Scientist: The target is cytochrome b5 domain-containing protein 1 from jawed vertebrates, possibly just one domain of it. What kind of site does it offer our nanobody?

The target sequence is: MSRSRFFTPSEVSSHNTADDLWVSLLGRVLDLSPLAQRHKGDALLLPLLESAGKDISSWFDPDTKDVRSQKN

The starting nanobody, numbered sequentially rather than by an antibody scheme, is: QVQLVESGGGLVQAGDSLTLSCAASGRTFGIIVVGWFRQHPGKEREFVASIKPRDNTKYYADSVKGRFTISRDDVKNMVYLQMNSLKPEDTAVYYCAALALEEEGDEYYIEVYWGQGTQVTVSS

Structure prediction before any mutation:
């Protein structure tokens, strides 16, 4: 679930647990708490949990929206 | 919107190597985290390995560290699991999994996709 309401970086960063998990992405805030609860304990979500409360726009090329890779 | 198809499973002997492949199709631009899970007979699915998109950071279950290597080829939309020094306890159905960013209207959300699985059997 994404949110388009304006939030400060400090506000986003306060939502940094598995039960209250936000990330910001390309100018939007995503509430990933339902995803984290549906897949509780699922290590597939580890990169998102490590990014809790942070911006993940760098995972994507903003011009093409492609996933960035170290080996590009 | 994303389809995942595993291949490369089979019957091998302890100590052998085997490479699993996962082909992704559909809207593959949104795929971020990809990984492998396995399910032993009568048990719940367990994590094996995953790989992050930005810097290709790799994550492994302790039981496979040093023996298994995950990799991805974003040009071919493939994910691989190289399994070395296989043990009978590695016998399981192996599943490819992906997190994908989806867009519907003005909303972004993340979906989880699973393949159908491929059987790996390691005899002693």
């Amino acid at each position: 679930m994404s949110r388009s309401r304006f939030f400060t970086p400090s506000e986003v960063s306060s939502h940094n647990t598995a039960d209250d998990l936000w990330v910001s992405l390309l100018g939007r805030v995503l509430d990933l708490s339902p995803l984290a609860q549906r897949h509780k304990g699922d290590a597939l979500l580890l990169p998102l949990l490590e990014s809790a409360g942070k911006d993940i726009s760098s995972w994507f090329d903003p011009d093409t929206k492609d996933v960035r890779s170290q080996k590009n | 919107q994303v389809q995942l198809v595993e291949s490369g499973g089979g019957l091998v002997q302890a100590g052998d190597s085997l490479t699993l492949s996962c082909a992704a199709s559909g809207r593959t631009f949104g795929i971020i985290v990809v990984g492998w899970f396995r399910q032993h007979p009568g048990k719940e699915r367990e994590f094996v390995a995953s790989i992050k998109p930005r810097d290709n950071t790799k994550y492994y279950a302790d039981s496979v560290k040093g023996r298994f290597t995950i990799s991805r080829d974003d040009v071919k939309n493939m994910v691989y699991l190289q399994m070395n020094s296989l043990k009978p306890e590695d016998t399981a159905v192996y599943y490819c999994a992906a997190l994908a960013l989806e867009e519907e209207g003005d909303e972004y959300y993340i979906e989880v996709y699973w393949g159908q699985g491929t059987q790996v059997t390691v005899s002693s």

Colleague: A largely hydrophobic one, including target L44, P47, L48, W59 and F60, with charged residues nearby. All the structures and binding effects we discuss are computed, not measured.

Scientist: In the first trial, is the I31Y/V33E variant a poorer binder than the starting design?

Colleague: Yes, it is predicted to be poorer. In CDR1, residue 31 trades a glancing contact with target V67 for one with F60. Binder V33 rests on target P47, whereas glutamate puts a charge against both P47 and L44, probably a poor match. The pose shifts, pulling binder K52 off target W59.

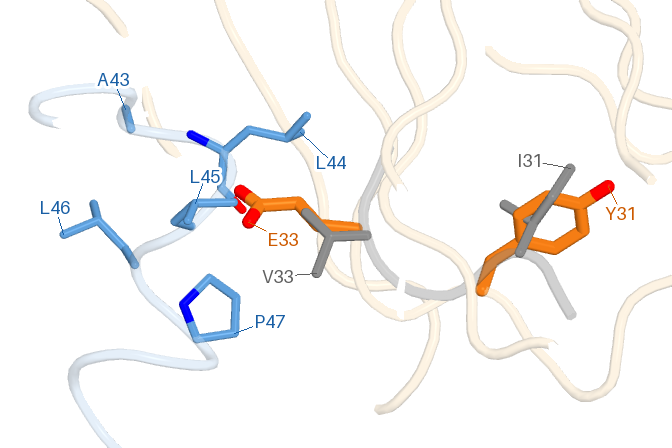
V33E and I31Y are shown near target L44 and P47, with old side chains gray, new ones orange and target residues blue. Only one of the repeated predictions is pictured each time, with dashes for its possible hydrogen bonds; the text goes by what most predictions agree on, which may be fewer bonds.

Scientist: Does Y59K/Y108V enhance binding?

Colleague: No, it reduces predicted binding. Binder Y59 lies against target L46, P47 and E50, hydrogen-bonding to E50; lysine offers only a salt bridge to E50. Valine at 108 still meets target R28 and L30 but loses S2, L25 and L26. The pose moves, and the lost packing may outweigh the new charge pair.

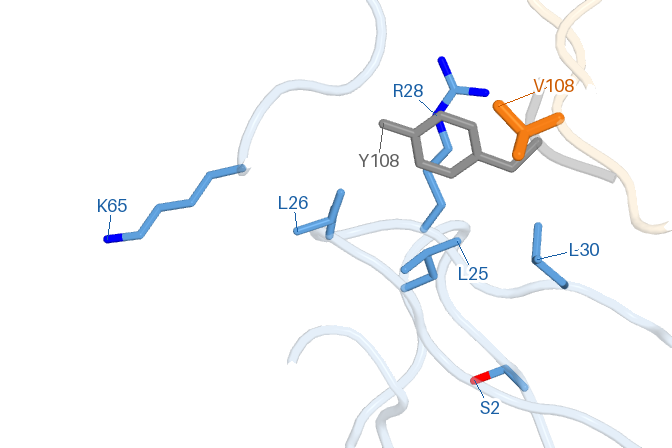
Y108V is shown with target S2, L25, L26, R28 and L30.

Scientist: Hypothetically, would F29Q/L101V make binding worse or better?

Colleague: Worse, by prediction. Binder F29 only grazes target V67, while L101 in CDR3 sits against target L25 and F60. Valine may be too short for that hydrophobic pair, but the variant cannot be placed reliably, so its contacts are unknown.

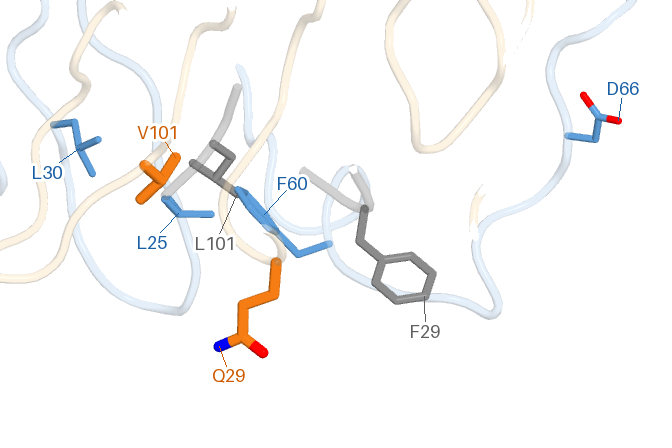
L101V and F29Q are shown with target L25, L30, F60 and D66.

Scientist: If we swap in D106G, does the nanobody hold on any differently?

Colleague: Not really; predicted binding is about the same, so the starting design remains the current lead. This CDR3 residue hydrogen-bonds to target R28 through its backbone, which glycine can also do. Binder F29 gains a backbone hydrogen bond with target V67, without evident benefit.

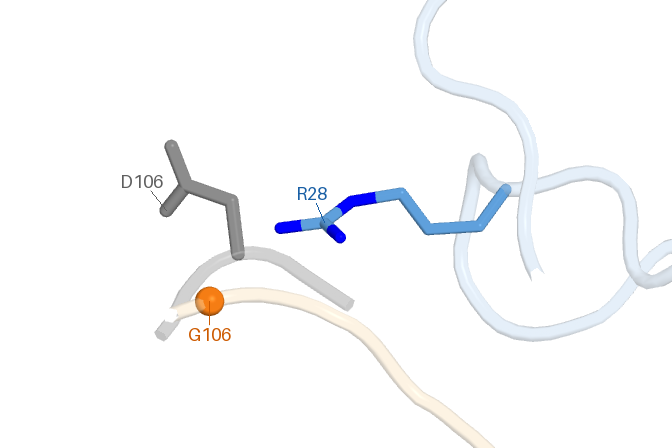
D106G is shown beside target R28.

Scientist: Is K52F/Y108L harmful or helpful?

Colleague: Helpful, the predictions suggest, and both mutations enter the current lead. In CDR2, phenylalanine meets target P47 and W59 as lysine did, but an uncharged ring plausibly suits those rings better. Leucine at 108 keeps only tyrosine's contact with target R28. Elsewhere, binder E111 gains a salt bridge to target R38, binder V112 reaches target L44, and binder F29 bonds to the backbone of target V67. Neither mutation can take sole credit.

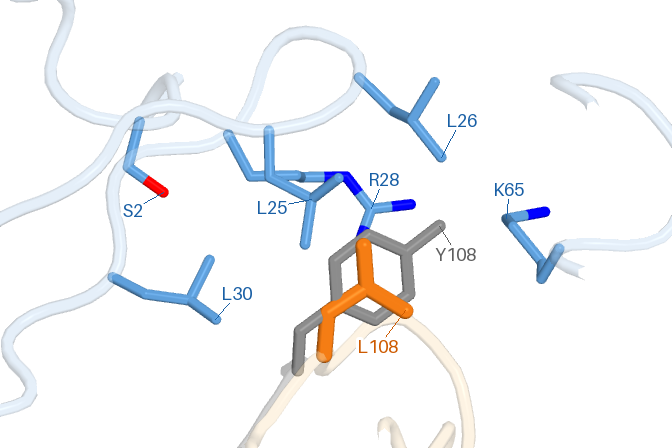
Y108L is shown with target S2, L25, L26, R28 and L30.

Scientist: Is the L101N/E107F variant a poorer binder than the current lead?

Colleague: Yes, it is computed to be poorer. Asparagine at 101 keeps target F60 but loses L25, while residue 107 only brushes target R28 before and after. A polar amide on a hydrophobic patch is the likelier cause, though the trial does not separate the two mutations.

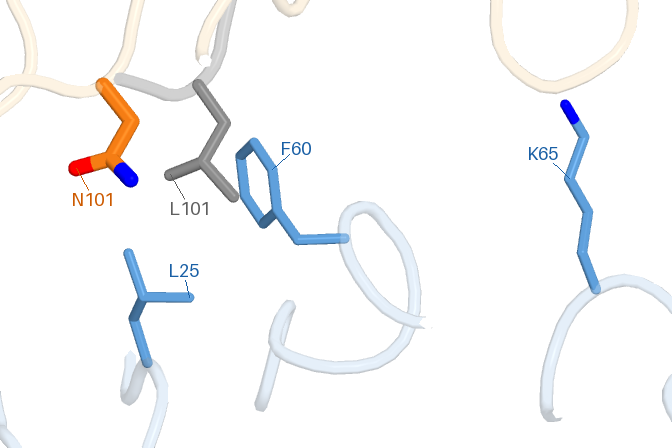
L101N is shown with target L25, F60 and K65.

Scientist: Does G30Q/V33I enhance binding?

Colleague: No, modelled binding falls. Binder G30 skims target V67, whereas glutamine reaches target F60. Isoleucine at 33 touches target L44 and P47, as valine does in the current lead, and binder L99 gains target L45. These contacts do not explain the decline.

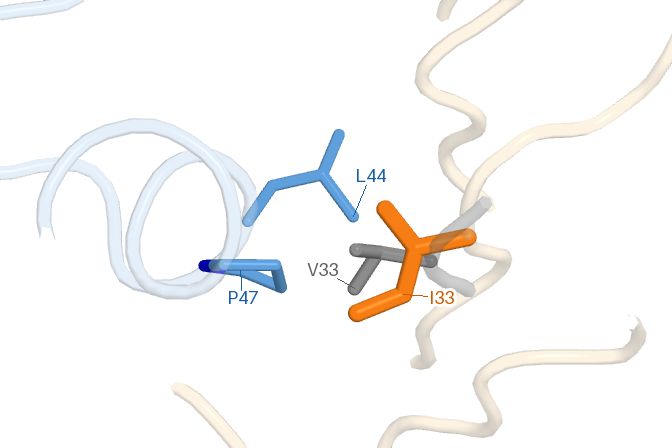
V33I is shown beside target L44 and P47.

Scientist: Would G35R/E107M make binding worse or better?

Colleague: Far worse, in the prediction. Binder G35 lightly touches target L44, and binder E107 is just within reach of target R28. No dependable arrangement emerges for the variant. Glycine has no side chain, so a long, charged arginine may simply not fit beside that leucine.

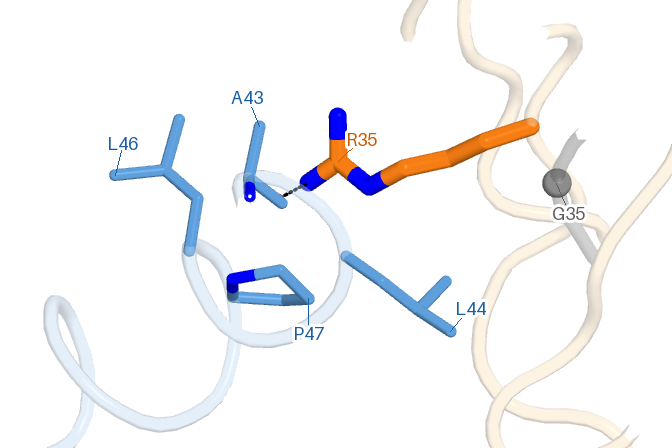
G35R is shown with target A43, L44, L46 and P47.

Scientist: If we swap in F29L/V33F, does the hold change?

Colleague: Yes, it is predicted to weaken greatly, leaving the binding geometry uncertain. In the current lead, binder F29 leans on target D66 and shares a backbone hydrogen bond with target V67, a bond leucine could also make. Binder V33 nestles against target L44 and P47, where phenylalanine may be too bulky.

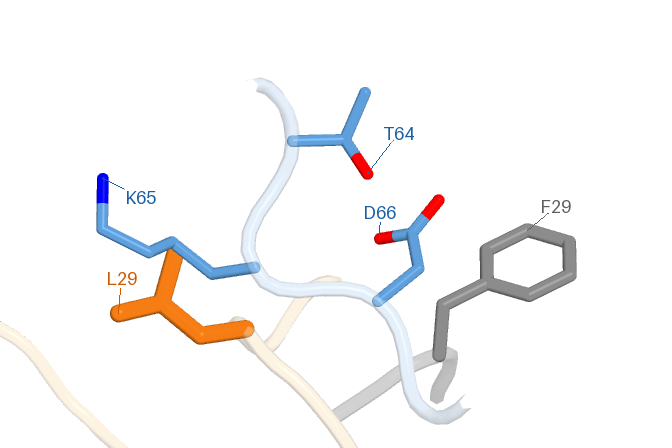
F29L is laid onto the earlier design's pose, near target T64, K65 and D66.

Scientist: Is V33I/L108N harmful or helpful?

Colleague: Very harmful, apparently, with no trustworthy complex predicted. Isoleucine enlarges the side chain facing target L44 and P47, and polar asparagine replaces the leucine lying along target R28. V33I appears in an earlier setback too, but it has a partner both times, so the blame stays unassigned.

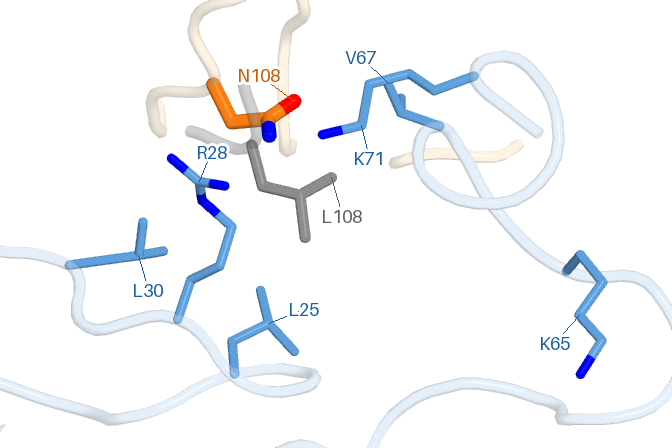
L108N is shown with target L25, R28, L30 and K65.

Scientist: Is the R54Y variant a poorer binder than the current lead?

Colleague: No, it is predicted to bind better, and it is carried forward. In CDR2, binder R54 contacts target W59 and makes a backbone hydrogen bond with target Q70. Tyrosine keeps W59, adds packing against target S58 and R68, and hydrogen-bonds to S58. Binder P53 takes over the backbone bond to Q70, which binder N56 now touches too. This single mutation earns the credit, probably because tyrosine combines a broad ring with a hydrogen-bonding group.

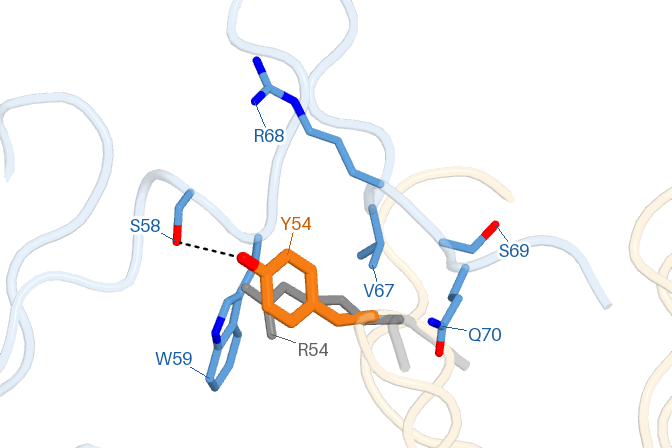
R54Y is shown with target S58, W59, R68 and Q70.

Scientist: Does Y59I/L99W enhance binding?

Colleague: No, it sharply reduces expected binding. Isoleucine removes the ring covering target L46 and P47, while tryptophan replaces a CDR3 leucine seated on target L44 and L48. Crowding by the large indole is plausible, but there is no reliable structure of the variant to check.

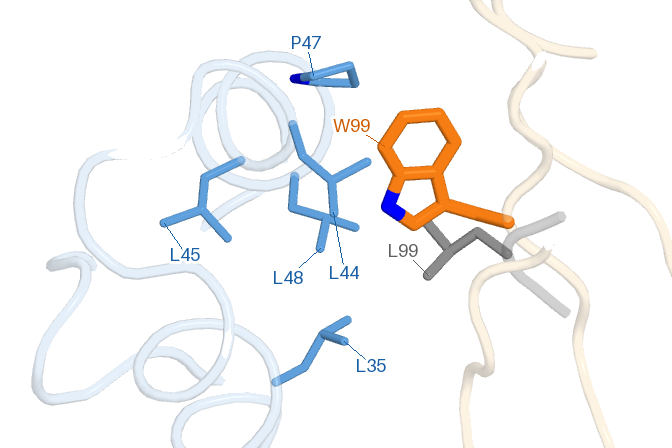
L99W is shown with target L35, L44, L45, P47 and L48.

Scientist: Hypothetically, would Y59S/E103Y make binding worse or better?

Colleague: Neither, as computed, so the current lead stays. Serine at 59 loses target P47 and barely reaches L46. Tyrosine at 103 gives up glutamate's salt bridge to target K65 and only grazes K65 and L26. Binder P53 gains target S69. Either the lost contacts matter little or the changes offset one another.

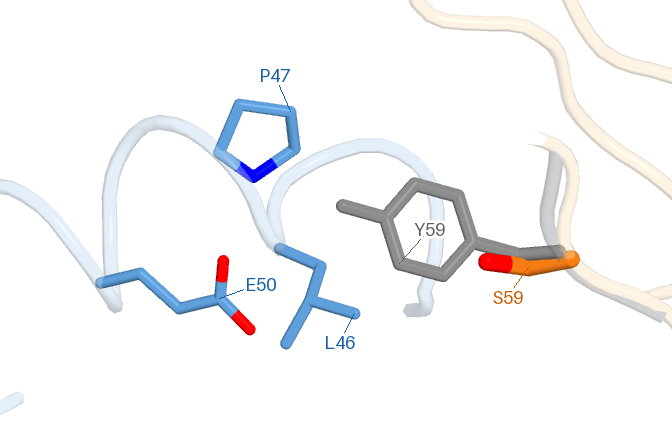
Y59S is shown with target L46, P47 and E50.

Scientist: If we swap in G30S/E111D, does the nanobody hold on differently?

Colleague: Yes, it is predicted to hold on better, and both mutations are kept. Glycine at 30 skims target K65, D66 and V67, and serine only V67. In CDR3, the shorter aspartate preserves the salt bridge to target R38, while binder N56 loses target Q70. The contacts give no clear reason for the gain.

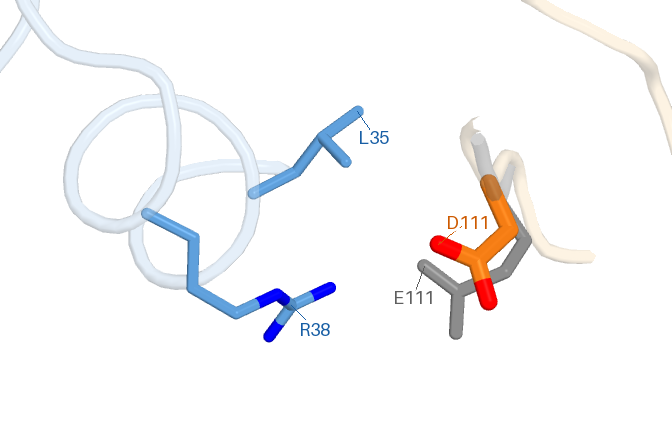
E111D is shown with target L35 and R38.

Scientist: Is F29G/V112Y harmful or helpful?

Colleague: Helpful, according to the prediction, and the pair joins the current lead. Glycine at 29 loses packing with target D66 but retains the backbone bond to V67, which needs no side chain. Tyrosine at 112 keeps valine's contacts with target H39 and L44, adds L35 and hydrogen-bonds to D42. Binder L99 exchanges target L48 for L35 and L45, binder N56 regains target Q70, and binder D111 loses its salt bridge. Tyrosine's longer reach may drive the gain, but it is not tested alone.

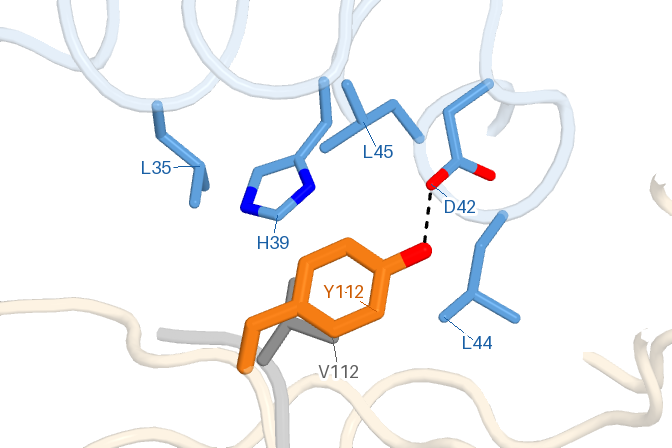
V112Y is shown with target L35, H39, D42 and L44.

Scientist: Is the V33I/G35L variant a poorer binder than the current lead?

Colleague: Yes, far poorer in the model. Leucine at 35 presses on target L44, which glycine hardly touched, while residue 33 loses L44 and keeps only P47. Binder L99 loses target L45, and binder Y112 loses its hydrogen bond to target D42. Added bulk in CDR1 seems to disturb the fit of CDR3.

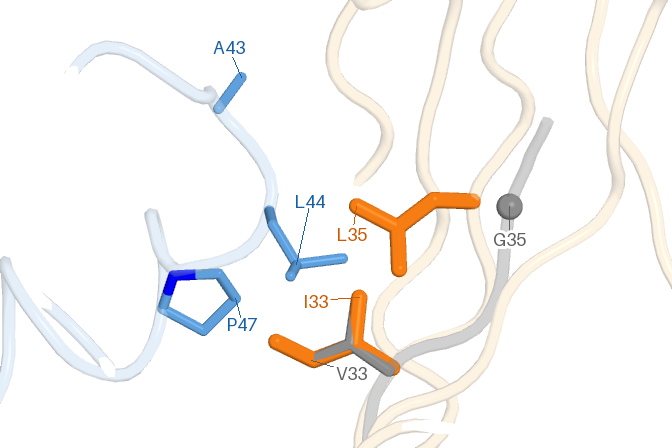
V33I and G35L are shown with target A43, L44 and P47.

Scientist: Which design comes out best overall?

Colleague: The one carrying F29G/G30S/K52F/R54Y/Y108L/E111D/V112Y. It is predicted to bind far better than the start, and its interface is modelled with confidence.

Its sequence is: QVQLVESGGGLVQAGDSLTLSCAASGRTGSIIVVGWFRQHPGKEREFVASIFPYDNTKYYADSVKGRFTISRDDVKNMVYLQMNSLKPEDTAVYYCAALALEEEGDELYIDYYWGQGTQVTVSS

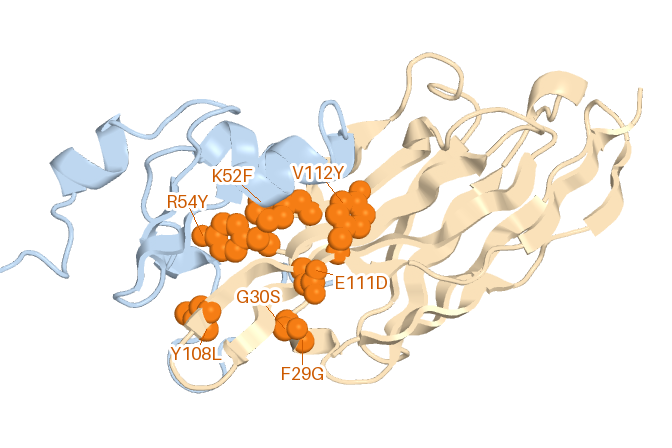
The whole final complex is shown with the target pale blue, the binder pale orange and the side chains that differ from the start as orange spheres.

Scientist: So what does this target want from a binder?

Colleague: The predictions favor hydrophobic coverage of its leucine-rich surface by binder V33, L99, L101 and I110, supported by framework F37 and F47, with binder I32 against target W59 and F60. They also favor aromatic rings in particular places: binder F52 and Y54 around target W59, and binder Y112 near target H39 and D42. Of those rings, only Y54 is tested alone.

Binder positions 29 and 106 make their hydrogen bonds through the backbone and tolerate glycine. Leucine serves at 108, whereas variants with valine or asparagine there fare worse. The salt bridges from binder 103 and 111 appear dispensable.

The warnings all come from paired mutations, but they are consistent: every variant replacing binder V33, G35, L99 or L101 does worse. The predictions favor keeping valine at 33 and glycine at 35, avoiding extra bulk or charge against target L44 and P47, and leaving a full-length leucine against target L25 and F60.